# Side-chain replacements in a nanobody against a DsbA family protein

The target is a DsbA family protein from Candidatus Helarchaeota archaeon.

Target sequence: MQPIKVVIFSDYLCPFCFLANEIVKRIKKKFNLNVIWRPYDLHPVRSMMPPIDSPYIKMAWLNVQRLAKENNIEIKLPSYLSLSRKALETAEFAREYSVFNECHNRIFNAYFLEGKDIENEKTLLEIVKELKLDLEELKQKWKEETYYNAIKNSIRELHSVGITAVPAFFIGNEKQRIMVGVHPQEQLEKVILKAQAEMEY

Starting nanobody, numbered sequentially along the chain: QVQLQESGGGLVQPGGSLRLSCAASGDILSILTMGWYRQSPGKQRELVATINFYGFTYHVYSVKGRFTISRENAKNAWYLQMNSLKPEDTGVYYCHAIEQGQPPSWGQGTQVTVSS

Backbone model:
């Protein structure tokens, strides 16, 4: 049976994307999926970053903690907001070497389980070293901004279909169903089953 | 699922200002992003600005520096402050919400007309 394509736009700054990744890992054990993660940079500019104690952040943390509990997912909310561009670029670098998923999970865990700063190059270089990728090559890719236009194009693509939030799911091989935000595992599974049924003509 | 109601549209001269409001009711904590879209005569609906759950804002290039999206949590309301209005800003402005586990929500729209 052909795998069901699942395209997911995501940012490593986003705790809802961390929750979605944990749910997707559970679903991948039950279904034959081709999961493709696309980058999205929620906040590329430090000077516009809200303070960690702002009402916006406090409300976001309450919602994330509620959803994490409802889905039985461990999360440690960070005490600071990292810029995620280099982390997103690092995952694209790992994609070229066929270790995207490993890198993707390590970056999320570094930020939301281990309390590490994913803006810090040392953190990202340690991850790349664990994956046996070339550290000097990654540093050069950052300096050259090799993946920056791909990230910006990914954002424009999502915006062009009227979606301005992540995580955003596009599920199906020919007819895609769109789901935005963290969804219960059962709800995602129902959409996947419907996509499978439609492939049978 | 949230319900959205816009207000604040009207007729204004070029260079003038308007403030659009969007009031939300229902499960407001489910909202990931609020936004404003507009539809000019003969054109498709297009994004104008968003504010997300962290409070981060995005404005399309054509309105950047002139329009400001903002959020008032205590009133469950979002605003679009529109300054230095141009005739090309004329259209129907829609409030839009993207929320967890729901189809997107739209307001019914409010007309903005910029003409002398």
């Amino acid at each position: 049976m052909q795998p069901i394509k699942v395209v997911i736009f995501s940012d490593y700054l986003c705790p809802f994307c961390f929750l979605a990744n944990e749910i997707v890992k559970r679903i991948k054990k039950k279904f034959n999926l081709n999961v493709i993660w696309r980058p999205y940079d929620l906040h590329p500019v430090r000077s516009m970053m809200p303070p960690i104690d702002s009402p916006y952040i406090k409300m976001a943390w309450l919602n994330v903690q509620r959803l994490a509990k409802e889905n039985n997912i461990e999360i440690k909310l960070p005490s600071y907001l990292s810029l995620s561009r280099k982390a997103l670029e690092t995952a694209e670098f790992a994609r070229e070497y066929s270790v995207f998923n490993e890198c993707h999970n390590r970056i999320f865990n570094a930020y939301f389980l281990e309390g590490k700063d994913i803006e810090n190059e040392k953190t990202l270089l340690e991850i790349v070293k664990e994956l046996k990728l070339d550290l000097e090559e990654l540093k050069q890719k950052w300096k050259e901004e090799t993946y920056y236009n791909a990230i910006k194009n990914s954002i424009r693509e999502l915006h062009s279909v009227g979606i301005t939030a992540v995580p955003a799911f596009f599920i199906g091989n020919e007819k895609q169903r769109i789901m935005v935000g963290v969804h219960p595992q059962e709800q995602l599974e129902k959409v996947i089953l419907k996509a499978q049924a439609e492939m049978e003509y | 699922q949230v319900q959205l109601q816009e207000s604040g549209g009207g007729l204004v001269q070029p260079g003038g200002s308007l403030r659009l409001s969007c009031a939300a009711s229902g499960d407001i904590l489910s909202i990931l992003t609020m936004g404003w879209y507009r539809q000019s005569p003969g054109k498709q609906r297009e994004l104008v600005a968003t504010i997300n759950f962290y409070g981060f804002t995005y404005h399309v290039y054509s309105v950047k520096g002139r329009f400001t999206i903002s959020r008032e949590n205590a009133k469950n309301a979002w605003y679009l402050q529109m300054n230095s209005l141009k005739p090309e800003d004329t259209g129907v402005y829609y409030c839009h919400a993207i929320e967890q586990g729901q189809p997107p929500s739209w307001g019914q729209g409010t007309q903005v007309t910029v003409s002398s």

All structures and binding changes described here are computed predictions, not experimental observations.

## Step 1: T33V and G55P

The nanobody's Thr33, in CDR1, packs against target Thr164 and hydrogen-bonds to its backbone, while Gly55, in CDR2, only grazes target Tyr56. Replacing both is predicted to diminish binding, and no reliable pose emerges. Valine lacks the hydroxyl and proline restricts the backbone, so either could be responsible.

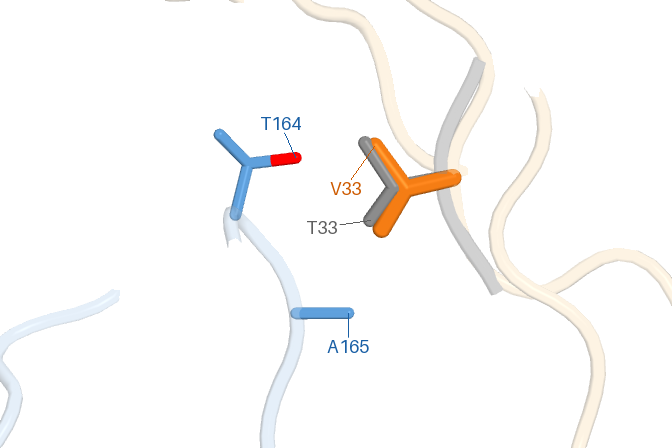
T33V overlaid on the parent's pose near Thr164 and Ala165, with the old side chain gray, the new one orange and target residues blue. The close-ups each come from a single predicted structure, whose polar contacts are dashed; the description keeps to bonds found in a majority of the models.

## Step 2: F56L

Phe56 of CDR2 lies against target Leu13, His43, Met49 and Pro50. With leucine there, the design scores far below the parent and cannot be placed with confidence. A branched side chain may fit poorly where the flat ring lay, although it is still hydrophobic.

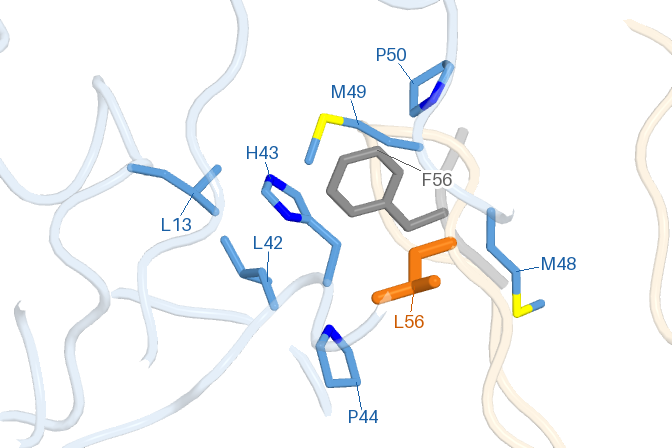
F56L beside target Leu13, His43, Met49 and Pro50.

## Step 3: T33R and Y54E

Binder Thr33 holds the backbone of target Thr164. Tyr54, in CDR2, hydrogen-bonds to the target's Leu13 backbone and nestles among Pro15, Ile57, Ala60, Trp61 and Leu81. The pair is predicted to be severely damaging, with no dependable pose. Glutamate seems ill suited to that nonpolar pocket, though the bulky arginine may contribute.

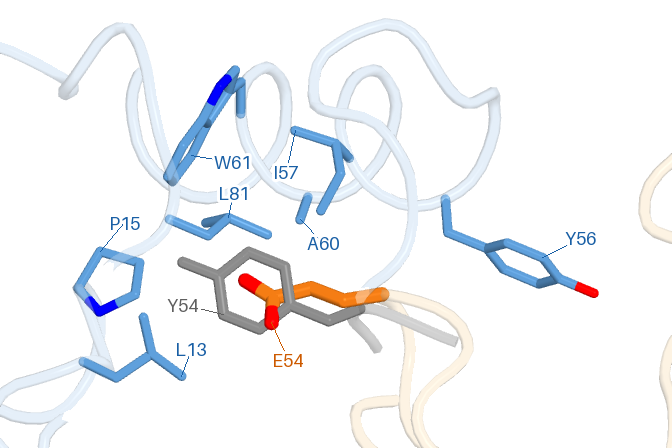
Y54E overlaid on the parent's pose among target Leu13, Ile57, Trp61 and Leu81.

## Step 4: L32G and I98R

Leu32 of CDR1 touches target Phe16, Ala165 and Val180, and Ile98 of CDR3 covers target residues 163 to 165 and Val180. The double replacement is computed to be highly unfavorable, and the arrangement becomes uncertain. Removing one hydrophobic side chain and charging the other probably spoils their shared patch.

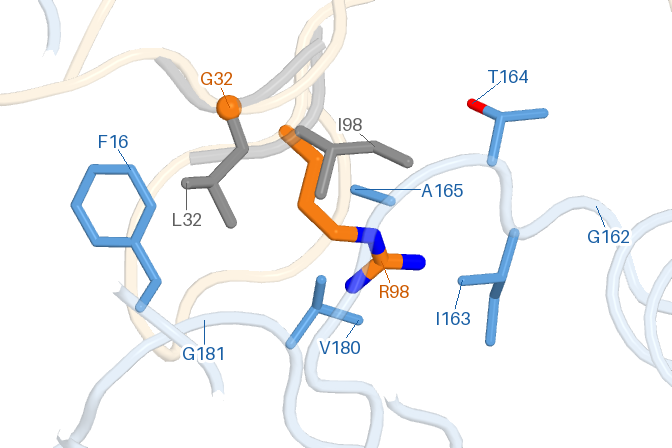
L32G and I98R overlaid on the parent's pose near target Phe16, Ala165 and Val180.

## Step 5: T50A

At the base of CDR2, Thr50 rests on target Thr164. Alanine is predicted to weaken binding and gives no trustworthy pose. It may simply offer too little to the neighboring threonine, having lost both a methyl and a hydroxyl.

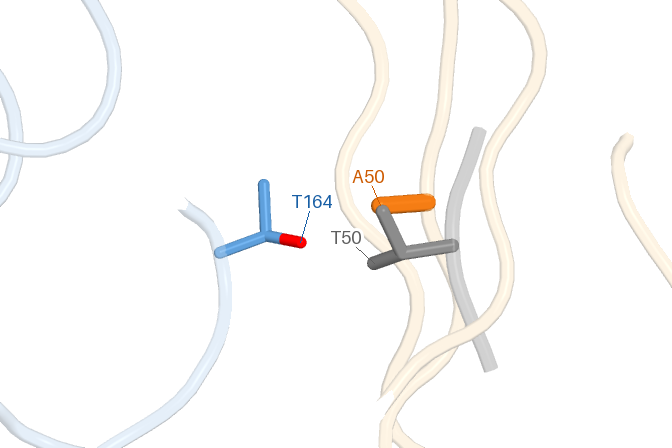
T50A next to target Thr164.

## Step 6: I51R and E99R

Ile51 of CDR2 makes no lasting target contact, and Glu99 of CDR3 just brushes target Val180. With two arginines, the variant scores far below the parent and has no well-defined pose. The contacts do not explain this. Residue 51 usually faces a nanobody's core, so a charge there might disturb the fold.

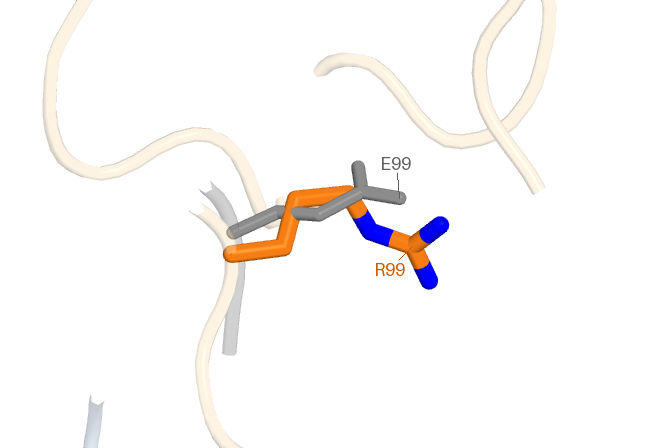
E99R overlaid on the parent's pose.

## Step 7: T50S

Serine removes only a methyl from binder Thr50, which packs against target Thr164. This is predicted to boost binding, and the variant becomes the parent. Ser50 hydrogen-bonds to Thr164, suggesting that a small, freely oriented hydroxyl suits the site, which alanine could not supply.

Binder Tyr58 now reaches Thr164 too, and Gly101 forms a backbone hydrogen bond with target Val182. In exchange, the nanobody's Thr33 loses its bond to Thr164 and Ile98 loses contact with that residue.

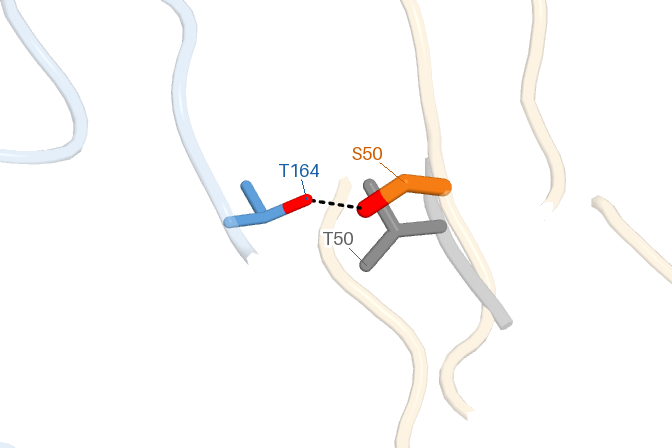
T50S next to target Thr164.

## Step 8: I98L

In the parent, Ile98 of CDR3 contacts target Ala165 and Val180. Its isomer leucine is computed to be favorable and is carried forward. Leu98 keeps only Val180, while binder Thr33 picks up Ala165. Moving the branch away from the backbone may let these neighbors settle more comfortably.

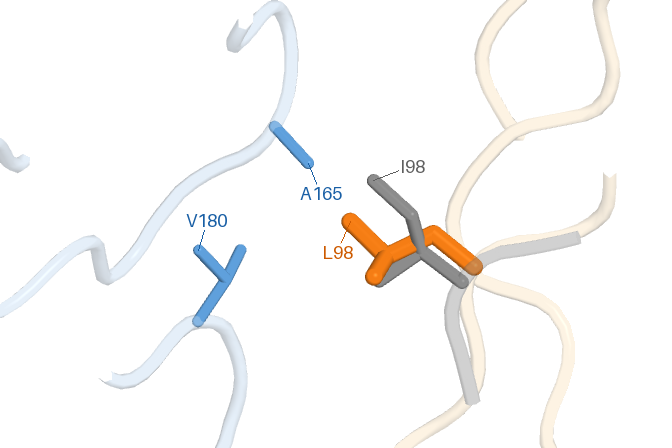
I98L beside target Ala165 and Val180.

## Step 9: Y58T and Q100M

Tyr58 of CDR2 leans on target His159 and Thr164. Gln100 of CDR3 touches target Phe16, Gly181 and Val182, and hydrogen-bonds to the Val182 backbone. Together the replacements are predicted to weaken binding sharply, leaving the pose unresolved. Loss of the ring, the amide or both could account for it.

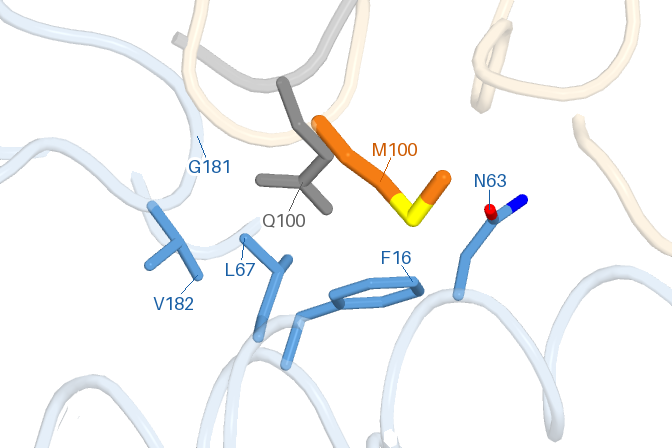
Q100M near target Phe16, Gly181 and Val182.

## Step 10: Y54A

Binder Tyr54 now packs among target Leu13, Leu42, His43, Ile57 and Leu81, still bonded to the Leu13 backbone. Trimming it to alanine is predicted to diminish binding greatly. Ala54 makes no persistent contact and the nanobody adopts a different pose, which suggests that the tyrosine anchors the whole arrangement.

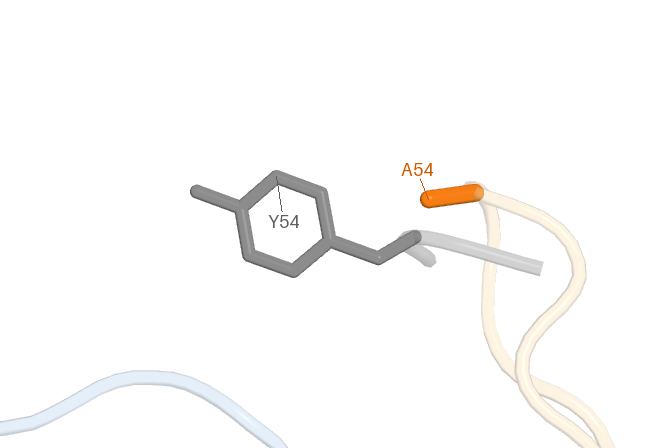
Y54A, with the parent overlaid on the variant's pose.

## Step 11: F56S and Q100N

The nanobody's Phe56 currently lies on target Leu42, His43 and Pro44, while Gln100 spans target Phe16, Gly181 and Val182. The two smaller residues together are predicted to strengthen binding, and this design takes over as parent.

Ser56 keeps the His43 contact and hydrogen-bonds to the Leu42 backbone, which leucine's side chain could not do. Asn100 retains Phe16 and Val182, including the bond to the Val182 backbone. Binder Tyr54 gains a backbone hydrogen bond to target His43, while Leu29 loses one to target Asn63. A closer polar fit along CDR2 is plausible, but neither replacement can be credited alone.

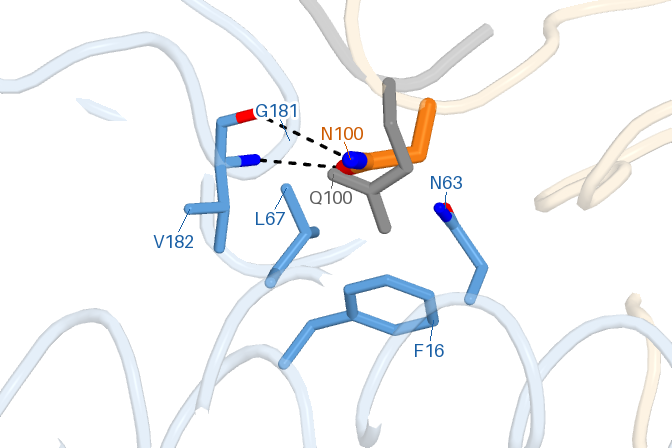
Q100N near target Phe16, Gly181 and Val182.

## Step 12: T33D and S56A

Binder Thr33 touches target Ala165, and Ser56 bonds to the target's Leu42 backbone beside His43. The variant scores below the parent. Asp33 adds a hydrogen bond to target Thr164, and binder Asp27 forms a salt bridge with target Arg66. However, Ala56 gives up the Leu42 bond and binder Tyr54 stops packing against target Trp61. Those losses, or the cost of partly burying an aspartate, may outweigh the gains.

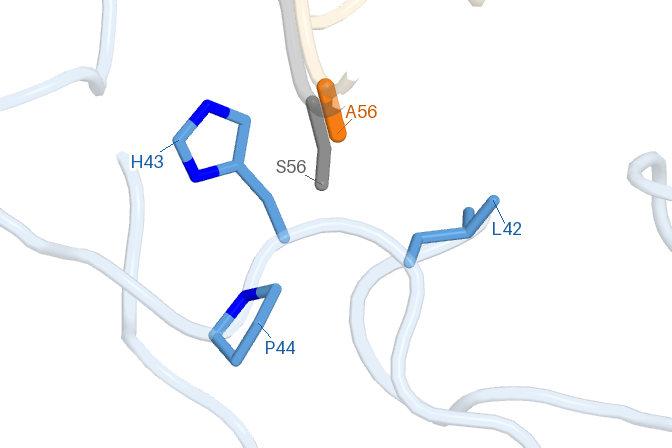
S56A beside target Leu42, His43 and Pro44.

## Step 13: Y58R

This replacement changes only the nanobody's Tyr58, which covers target His159 and Thr164. Arginine is computed to be strongly unfavorable, and no convincing pose is found. A flexible, charged chain probably cannot stand in for the ring, whose removal may also have mattered in step 9.

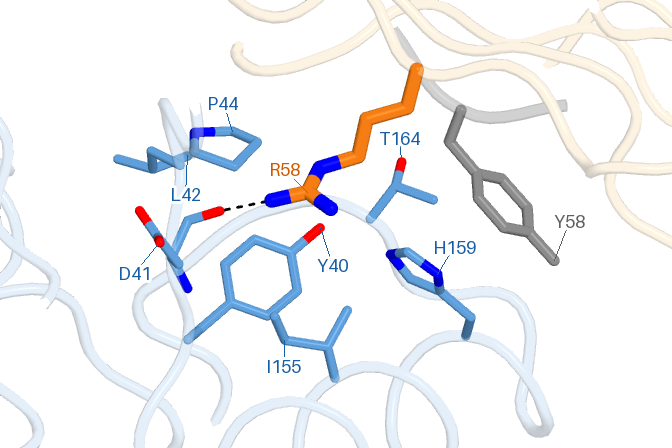
Y58R near target Leu42, His159 and Thr164.

## Step 14: N52L

Asn52 of CDR2 hydrogen-bonds to the backbone of target Leu42. Leucine is predicted to be very damaging, and the nanobody's placement becomes unclear. The two residues are similar in shape, so the likely loss is the amide and its bond.

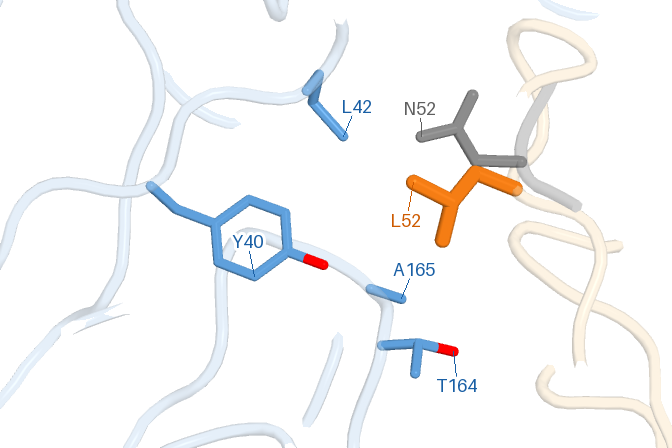
N52L near target Tyr40, Leu42 and Thr164.

## Step 15: L98P

Leu98 of CDR3 sits against target Val180. Proline here scores far below the parent, even though it still touches Val180. The changes appear elsewhere: binder Met34, Tyr54 and Tyr58 lose their packing against target Tyr56, Trp61 and Thr164, respectively. Binder Ser50 and Asn73 gain packing against Thr164 and Tyr56. Proline may distort the base of CDR3 and shift the wider interface.

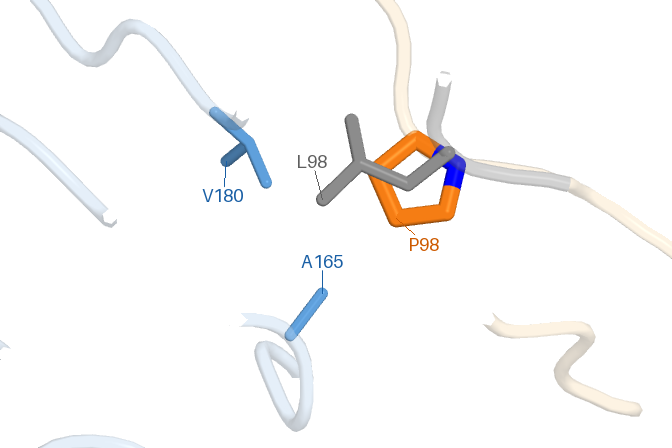
L98P near target Ala165 and Val180, with the parent overlaid on the variant's pose.

## Step 16: Y54D

Binder Tyr54 is surrounded by target Leu13, Leu42, His43, Ile57, Trp61 and Leu81, with hydrogen bonds to the Leu13 backbone, His43 and Trp61. Aspartate is predicted to weaken binding drastically and yields no credible pose. It presumably leaves the pocket underfilled while bringing a charge to nonpolar surroundings.

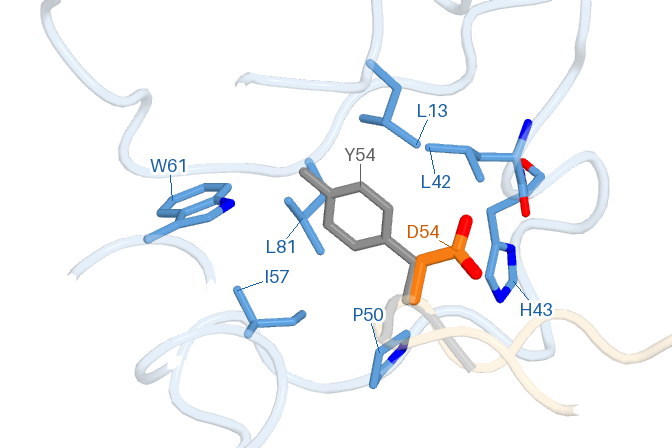
Y54D overlaid on the parent's pose among target Leu13, His43, Trp61 and Leu81.

## Step 17: S50R

The nanobody's Ser50 makes a hydrogen bond to target Thr164. With arginine in its place, the design scores far below the parent and the pose is indeterminate. Since even threonine scores below serine, there is probably no room for so long a side chain.

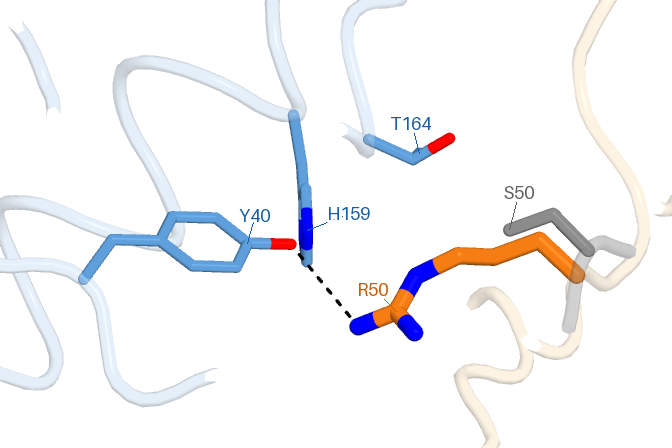
S50R near target Tyr40, His159 and Thr164.

## Step 18: Y54S

Serine retains a hydroxyl but removes the ring of binder Tyr54, which fills the pocket around target Leu13, Ile57 and Trp61. The replacement is computed to be highly unfavorable, without a reliable pose. So short a side chain is unlikely to fill the cavity or reach the tyrosine's hydrogen-bond partners.

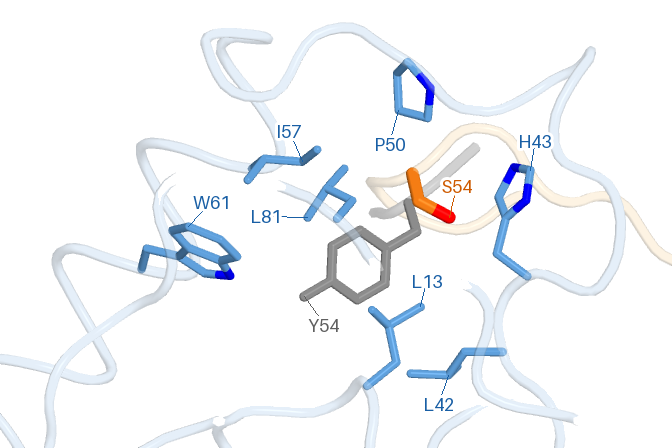
Y54S overlaid on the parent's pose among target Leu13, His43, Trp61 and Leu81.

## The resulting design and the target's preferences

The best design is the one from step 11, carrying T50S, F56S, I98L and Q100N. It scores far above the starting nanobody, and its interface is predicted with confidence.

Final sequence: QVQLQESGGGLVQPGGSLRLSCAASGDILSILTMGWYRQSPGKQRELVASINFYGSTYHVYSVKGRFTISRENAKNAWYLQMNSLKPEDTGVYYCHALENGQPPSWGQGTQVTVSS

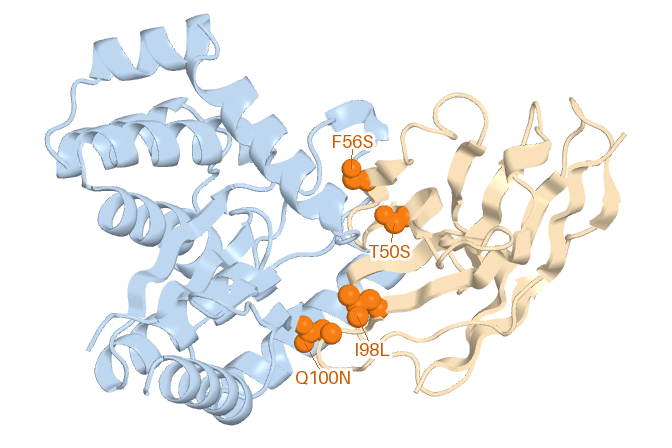
The final complex, with the target pale blue, the nanobody pale orange and the side chains that differ from the start as orange spheres.

The predictions favor an interface centered on CDR2. Tyr54 fills the pocket around target Leu13, Ile57 and Trp61, and Tyr58 covers target His159 and Thr164. Binder Phe53, never replaced here, packs against target Phe16, Tyr56, Ile57 and Ala60. Around these rings, the preference is for small polar side chains: Ser50 bonded to target Thr164, and Asn52 and Ser56 bonded to the target's Leu42 backbone.

On the adjoining patch, the favored design places Leu32 against target Phe16 and Ala165, Leu98 against Val180, and Asn100 at the Val182 backbone. Ser56 and Asn100 are supported only as a pair.

The predictions argue against small or acidic residues at binder position 54, alanine or arginine at 50, leucine at 52 or 56, arginine at 58 and proline at 98. Every variant that introduces a charged residue scores below its parent, although several of them carry a second replacement.